The target is a gamma-glutamylcyclotransferase family protein from Chlorobiales.

Target sequence: MMEKKSHLVFVYGTLMHGYHNHVLLEDAVFLGEAETVEKYRLTYTFFPMLTEPPEVHVKGELYQVDDEALANLDILEDIPHLYQRKKIPIQINQEKHLAWVYVYTTGEGLYEIPTGNYRDVRPRNFS

Starting minibinder: MSEESSEERRKRLLEEVKENRKKYKEVLIEAIEAAKKELKIDDDVDYEKFDLGELVATFIILLKEMDDPEARERLLKMVYESEEVKNFFQHMA

Here is the predicted structure of the unmutated complex.
Amino acid sequence: MMEKKSHLVFVYGTLMHGYHNHVLLEDAVFLGEAETVEKYRLTYTFFPMLTEPPEVHVKGELYQVDDEALANLDILEDIPHLYQRKKIPIQINQEKHLAWVYVYTTGEGLYEIPTGNYRDVRPRNFS
Amino acid sequence: MSEESSEERRKRLLEEVKENRKKYKEVLIEAIEAAKKELKIDDDVDYEKFDLGELVATFIILLKEMDDPEARERLLKMVYESEEVKNFFQHMA
Repeated sequence: MMEKKSHLVFVYGTLMHGYHNHVLLEDAVFLGEAETVEKYRLTYTFFPMLTEPPEVHVKGELYQVDDEALANLDILEDIPHLYQRKKIPIQINQEKHLAWVYVYTTGEGLYEIPTGNYRDVRPRNFS
Repeated sequence: MSEESSEERRKRLLEEVKENRKKYKEVLIEAIEAAKKELKIDDDVDYEKFDLGELVATFIILLKEMDDPEARERLLKMVYESEEVKNFFQHMA
């Protein structure tokens, strides 16, 4: 019998509660609202991009997922062509956890998110 | 009407992502070439060899080179509102 592995994943964009891609995490264990222990640059154009250099703590959500869910997230994030995956310290209520984070390594977006919170970005409308 | 399970919705999303990925690259290449035309850049770069991250980065660099906010918005709309990738971007952003 194969043993299933469990992974911690921190999401800071369209995988969060209330966003379209969250369906990939509906069966995962939600551990709570979280933020990065270290500072990063958060920008966006079509989607949020976590990059260097250090500017803000990035706000997001921490999940526990199985191998299937992690593979599905990698498909969405087009690993390794769009995003890379790195283990990064994440904190919930001052408790630190190493979690997988999708990071953008080839550039940055047009617009800064100076709060570190993608929820502050308004969606483009269809009016 | 029957409701779609979480697993069915997940599979449909992944199928859409996989199907749209190739079209997204094509739309970005078209937008890059349009941006280059606006900037009067005349080079011979083979964007078919670029991966998705490189195409996004290239497009954003070109948009940053533009002085005209209306031109930047027109070019963003080429990608954001493309019928081929419309659902992908409008749900991601």

Every structure here is predicted, and each reported effect reflects a computed assessment of the interface rather than a measurement.

Round 1: What happens when the binder's Leu13 goes to Ser, Gly53 to Val and Tyr80 to Gln?

Prediction: The modelled interface deteriorates sharply, and the starting design remains the parent. The variant cannot be placed reliably, so only the old contacts offer clues. Leu13 rests on target Asn21, Val23 and Leu24, Tyr80 on target Phe46 and Arg124, and the Gly53 backbone hydrogen bonds to target His81, Tyr104 and Thr106. Lost packing or crowding around that backbone could be responsible.

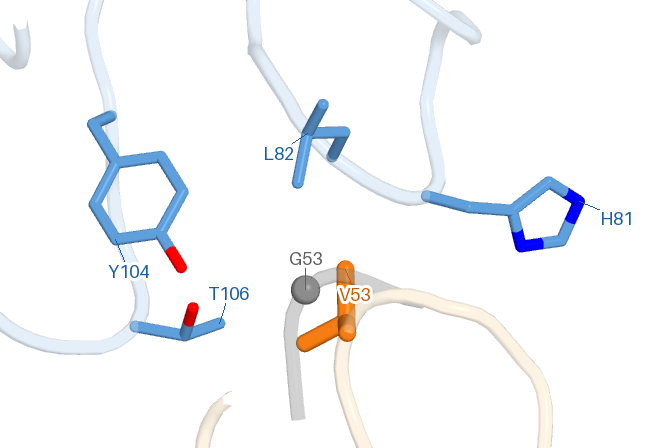
Gly53 to Val near target His81, Tyr104 and Thr106, with the old residue gray, the new one orange and target residues blue. Only one of the repeated predictions is pictured each time, with dashes for its possible hydrogen bonds; only those that persist from model to model count as bonds in the text.

Round 2: How about Leu13 to Val with Leu52 to Ile?

Prediction: This is a poorer predicted binder, and it is set aside. The shorter Val13 no longer reaches the target helix carrying Val23 and Leu24, while Ile52 only grazes target Leu82, where leucine sat snugly. Both replacements branch close to the backbone, suggesting that shape matters as well as hydrophobicity.

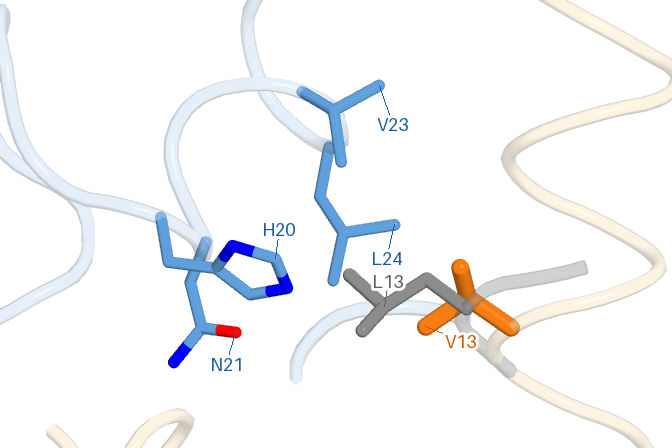
Leu13 to Val beside target Asn21, Val23 and Leu24.

Round 3: What does Leu13 to Phe do?

Prediction: Predicted binding is about the same, so leucine stays. The ring covers the same target residues and adds His20. This spot on the binder's first helix seems to have room for a larger hydrophobic group without rewarding it.

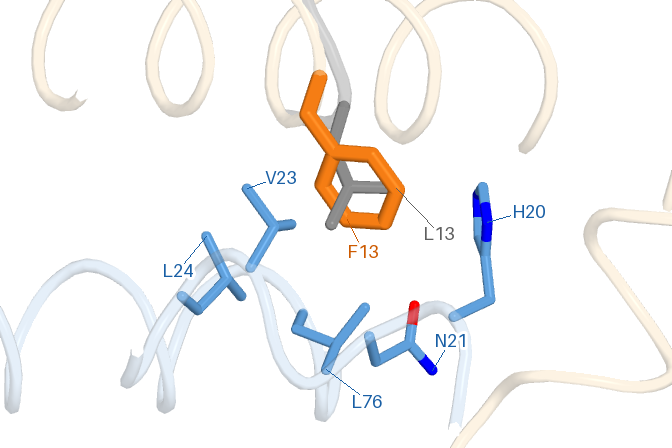
Leu13 to Phe with target His20, Asn21, Val23 and Leu24.

Round 4: And Met92 to Val, in the binder's tail?

Prediction: The modelled interface improves, making this the new parent. Methionine only brushes target Thr14, Asn21 and Phe47, whereas valine settles against target Phe47 and Leu76. A compact, less flexible side chain may be easier to seat on these hydrophobic residues.

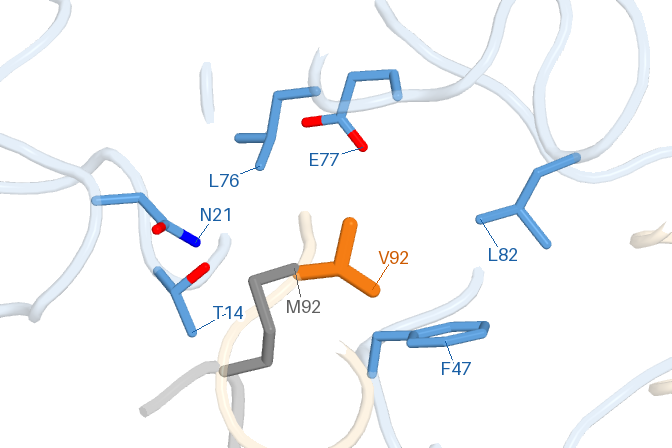
Met92 to Val near target Phe47 and Leu76, with the old binder superimposed on the new pose.

Round 5: What follows from Phe89 to Leu, also in the tail?

Prediction: Predicted binding is weaker, and the mutation is dropped. Phe89 lies against both Phe46 and Phe47 of the target; leucine keeps Phe46 and finds Phe126, but lets go of Phe47. Binder Gly53 and Ala57 also lose backbone hydrogen bonds. A broad aromatic ring probably suits the target's paired rings better.

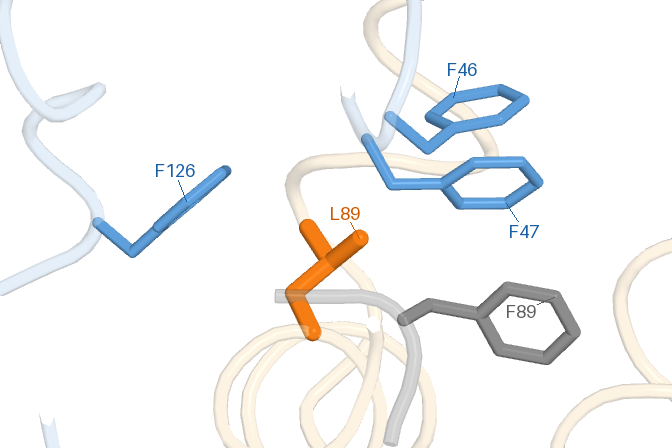
Phe89 to Leu among target Phe46, Phe47 and Phe126.

Round 6: What if Glu73 to Met accompanies Phe89 to Leu?

Prediction: The predicted effect is negative, so the parent stands. In the binder's third helix, neutral Met73 cannot make glutamate's salt bridge to target Arg124, and Leu89 scarcely reaches target Phe46. Since Leu89 is unfavorable alone, the missing bridge need not be the cause.

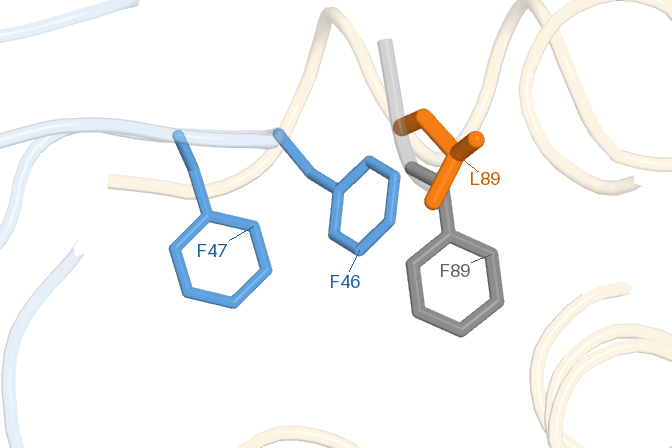
Phe89 to Leu next to target Phe46 and Phe47.

Round 7: How does the tail take His91 to Leu and Ala93 to Gln?

Prediction: The variant is expected to be a weaker binder and is not kept. In the parent, the backbones of both residues hydrogen bond to target Thr14, while His91 leans on target His20 and Ala93 on Tyr83. Neither replacement holds a lasting contact. The tail appears to lose its seating, though either mutation could be responsible.

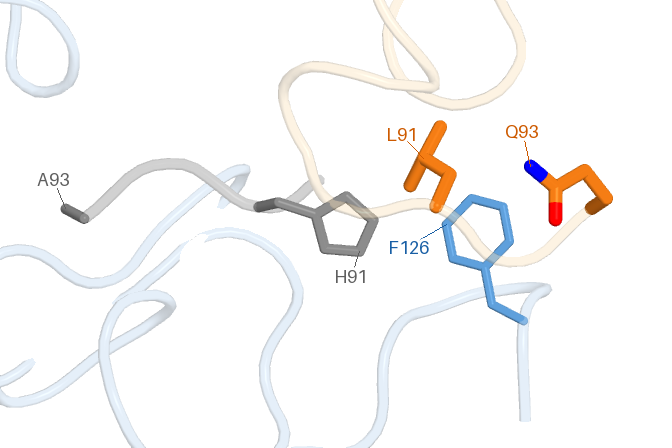
His91 to Leu and Ala93 to Gln with target Phe126, the old binder overlaid on the new pose.

Round 8: What comes of Tyr24 to Phe with Tyr80 to Glu?

Prediction: The predicted effect is neutral, and neither is carried forward. Binder Phe24 reaches target Phe46 and Phe47, where tyrosine had no steady contact. Glu80 trades a hydrogen bond to the target Phe46 backbone for a salt bridge with Arg124. These gains may be offset by the loss of hydrogen bonds from the binder backbone to target Tyr104 and Thr106.

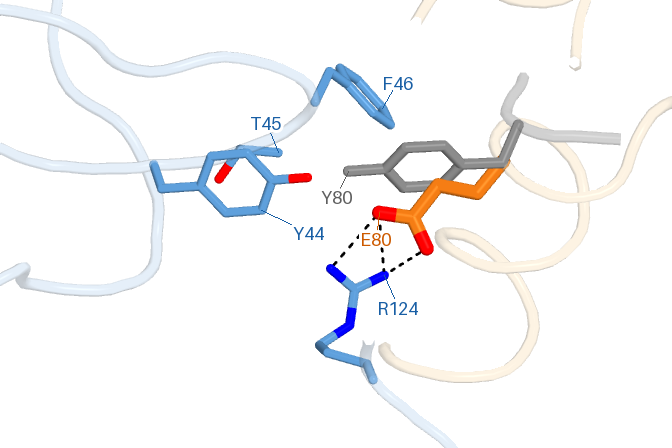
Tyr80 to Glu beside target Thr45, Phe46 and Arg124.

Round 9: What about Ile60 to Ser with Ala93 to Gln?

Prediction: Predicted binding is stronger, and both mutations enter the parent. Ile60, in the second helix, lies across target Thr45, Met49 and Glu108 through Leu110. Serine keeps the Gly109 contact and hydrogen bonds to Thr45, so a small hydroxyl-bearing side chain may suit this partly polar surface. Gln93 gives up alanine's contacts with target Thr14 and Tyr83 and merely skims Gly18. Neither mutation is tested alone.

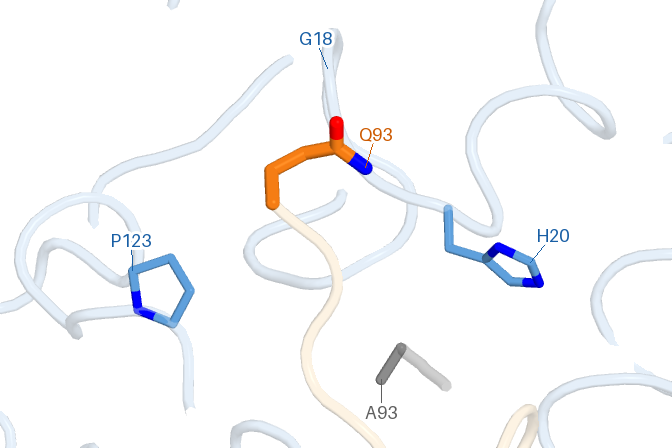
Ala93 to Gln near target Gly18, His20 and Pro123, with the old binder superimposed on the new pose.

Round 10: How do Val56 to Ala and Lys64 to Asn fare in the second helix?

Prediction: This is a far poorer predicted binder, and it is discarded. No trustworthy arrangement of the complex emerges. In the parent, Lys64 pairs with target Glu108, hydrogen bonds to the Gly109 backbone and lies along Leu110; asparagine lacks both its charge and its reach. Alanine may also leave a gap where Val56 lightly touches target residues such as Phe47, Met49 and Leu82.

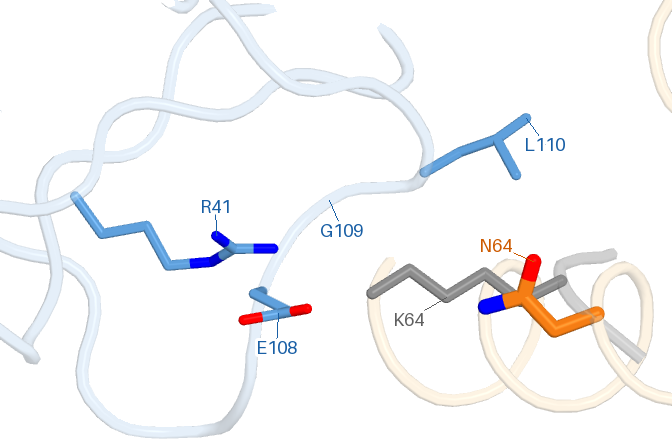
Lys64 to Asn with target Arg41, Glu108, Gly109 and Leu110, the variant overlaid on the parent's pose.

Round 11: What is the effect of Leu28 to Met, Gly53 to Glu and Asn87 to Phe?

Prediction: The predicted effect is strongly negative, leaving the parent in place. Met28 preserves contact with target Phe46, and Phe87 loses only a faint touch on His20. Glu53, however, rests against target Tyr104 without glycine's backbone hydrogen bonds, and binder Asp51 and Leu52 lose interactions too. A side chain at position 53 plausibly blocks close approach, which would also fit round 1, although neither round isolates it.

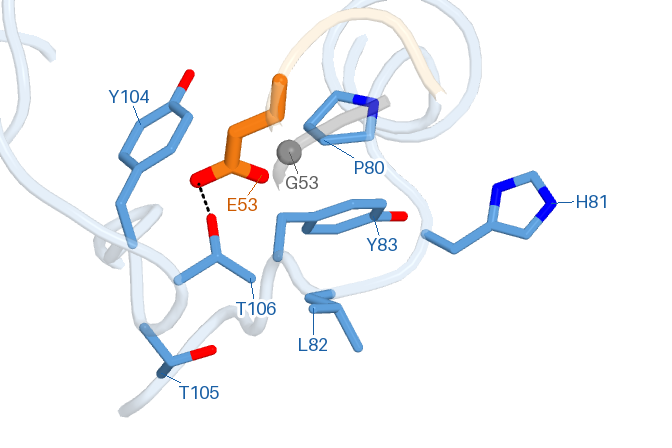
Gly53 to Glu facing target His81, Leu82, Tyr104 and Thr106.

Round 12: Where do Lys18 to Phe, Glu73 to Gln and Phe89 to Ile lead?

Prediction: The modelled interface deteriorates, and all three are dropped. Phe18 touches target Ile75 as lysine did, but Gln73 loses the salt bridge to Arg124, and Ile89 comes away from target Phe46 and Phe47. That agrees with a preference for an aromatic ring at binder position 89.

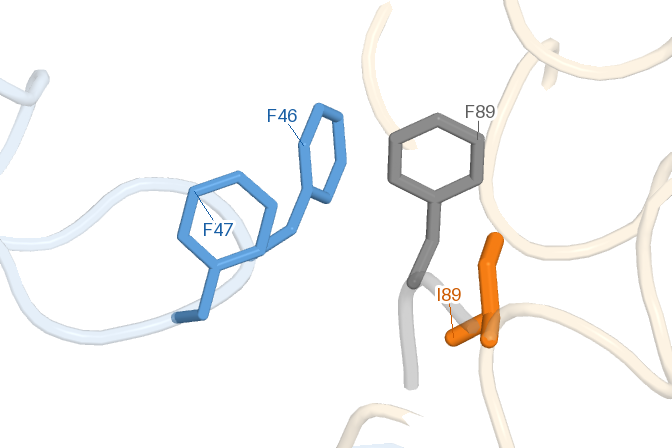
Phe89 to Ile with target Phe46 and Phe47.

Round 13: What does Arg72 to Val do in the third helix?

Prediction: Predicted binding is essentially unchanged, and arginine stays. Arg72 leans on target Leu110, while valine only brushes Leu110 and Tyr111, so this contact seems to contribute little.

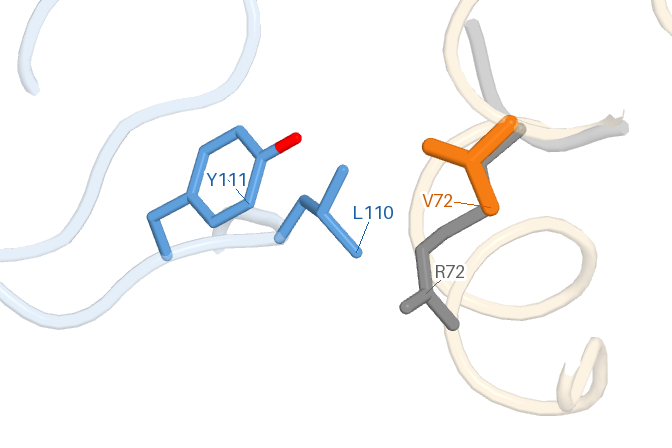
Arg72 to Val near target Leu110 and Tyr111.

Round 14: And its neighbor, Glu73 to Pro?

Prediction: The modelled interface is about as good as before, and the parent is retained. Proline removes the salt bridge to target Arg124, which therefore looks dispensable. This points toward the accompanying mutations as the trouble in rounds 6 and 12.

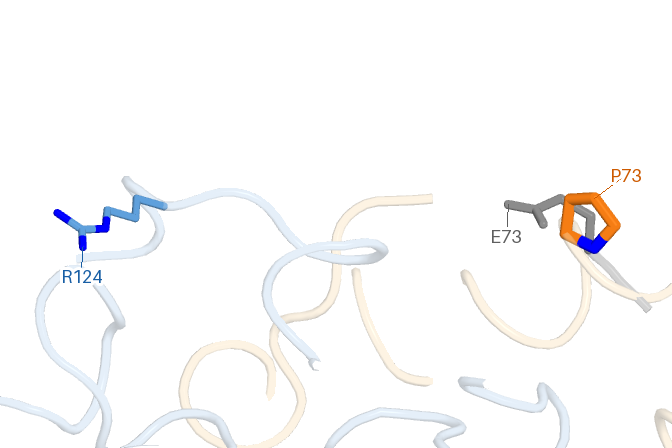
Glu73 to Pro opposite target Arg124.

Round 15: How does Glu54 to His compare?

Prediction: The predicted effect is neutral, so glutamate remains. Both side chains rest on target Thr106, suggesting that this second-helix contact does not depend on a negative charge.

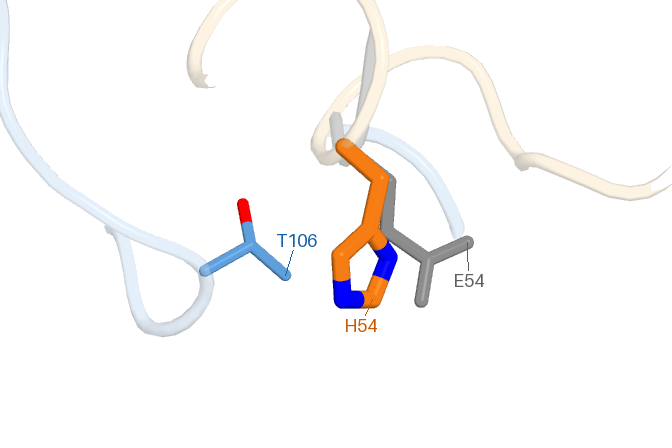
Glu54 to His beside target Thr106.

Round 16: What happens with Arg10 to Lys, His91 to Gln and Gln93 to Ala?

Prediction: The variant is expected to bind about as well as the parent, which stays. Lys10 conserves the salt bridge to target Asp27. Gln91, like histidine in the current parent, hydrogen bonds to the target Phe46 backbone and touches Tyr118, though it loses the hydrogen bond to the latter. Ala93 sheds only a glancing contact with target Gly18. Much of the chemistry survives, which probably explains the tie.

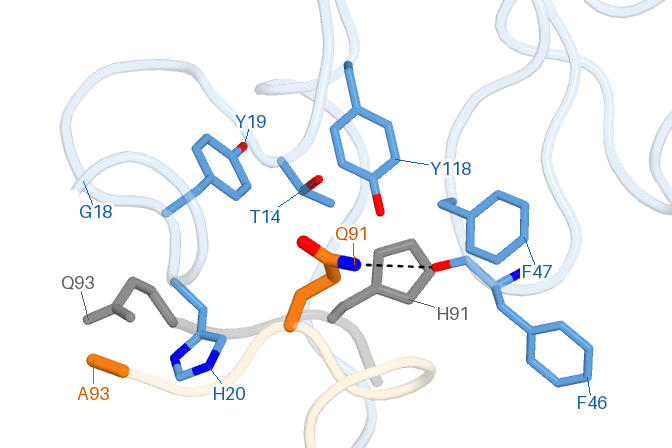
His91 to Gln and Gln93 to Ala around target Gly18, His20, Phe46 and Tyr118.

Round 17: What about Leu14 to Phe?

Prediction: Predicted binding is much weaker, and leucine is kept. Leu14 reaches from the first helix to target Leu24, Asn72 and Ile75. Phenylalanine loses Leu24, and binder Lys18 also comes off target Ile75. Unlike at position 13, the ring seems a poor fit here between the target's helices.

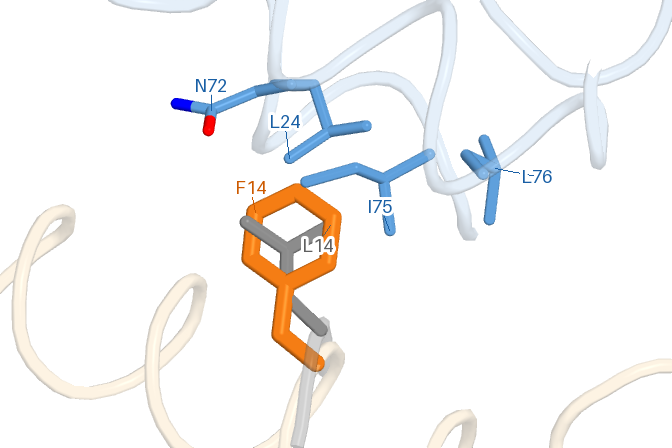
Leu14 to Phe among target Leu24, Asn72, Ile75 and Leu76.

Round 18: What do Asp51 to Ser, Tyr80 to Glu and Val92 to Lys do together?

Prediction: The result is a better predicted binder and becomes the parent. Ser51, just before the second helix, hydrogen bonds to the backbone of target His81, where aspartate bonded to the side chain. Glu80 stays against target Phe46 and adds a salt bridge with Arg124. Val92, by now resting on target His20, gives way to a lysine that only skims Tyr19 and His20. The new polar contacts may help, but the credit belongs to the trio, especially as Glu80 brings no net gain in round 8.

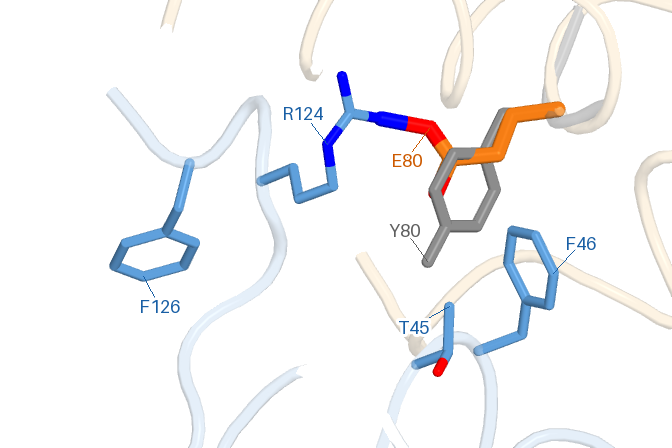
Tyr80 to Glu with target Thr45, Phe46, Arg124 and Phe126.

Round 19: How do Arg10 to Asn and Glu73 to Lys play out?

Prediction: The modelled interface deteriorates greatly, and both are rejected. The salt bridges to target Asp27 and Arg124 disappear, binder Ser6 loses its hydrogen bond to target Glu26, and binder Leu13 and Leu14 slip off target Leu24. Since Pro73 is tolerated, a loosened first helix is a plausible cause, though Lys73 might also be repelled by Arg124.

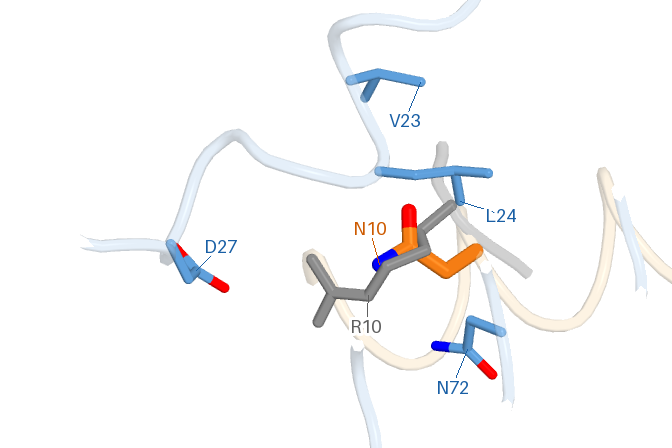
Arg10 to Asn near target Val23, Leu24 and Asp27.

The best design comes from round 18 and is expected to be a far stronger binder than the start. It carries Asp51 to Ser, Ile60 to Ser, Tyr80 to Glu, Met92 to Lys (by way of Val) and Ala93 to Gln.

Final sequence: MSEESSEERRKRLLEEVKENRKKYKEVLIEAIEAAKKELKIDDDVDYEKFSLGELVATFSILLKEMDDPEARERLLKMVEESEEVKNFFQHKQ

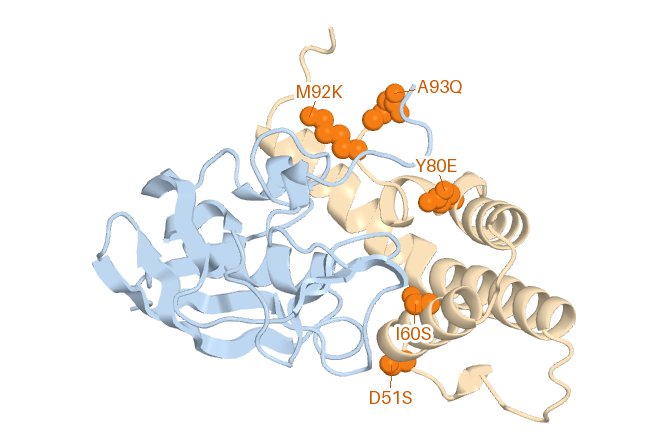
The final complex, with the target pale blue, the binder pale orange and side chains that differ from the start as orange spheres.

So what does this target want? Along the binder's first helix, the predictions favor Arg or Lys at position 10 facing target Asp27, a sizeable hydrophobic residue such as Leu or Phe at 13, and leucine at 14 between target Leu24 and Ile75. In the second helix they favor glycine at 53, whose backbone meets target His81, Tyr104 and Thr106, and keeping Val56 together with Lys64, the partner of target Glu108. The target's Phe46 and Phe47 are best matched by an aromatic ring at binder position 89.

Small hydrogen-bonding serines at binder positions 51 and 60, and a glutamate at 80 facing target Arg124, belong to the favored combinations, although their separate contributions are unknown. Binder positions 54, 72 and 73 each tolerate the single mutation tried. The clearest things to avoid are phenylalanine at 14 and loss of the ring at 89, while the combined mutations also caution against adding a side chain at 53, shrinking 13 or 56, or removing the positive charge at 10 or 64.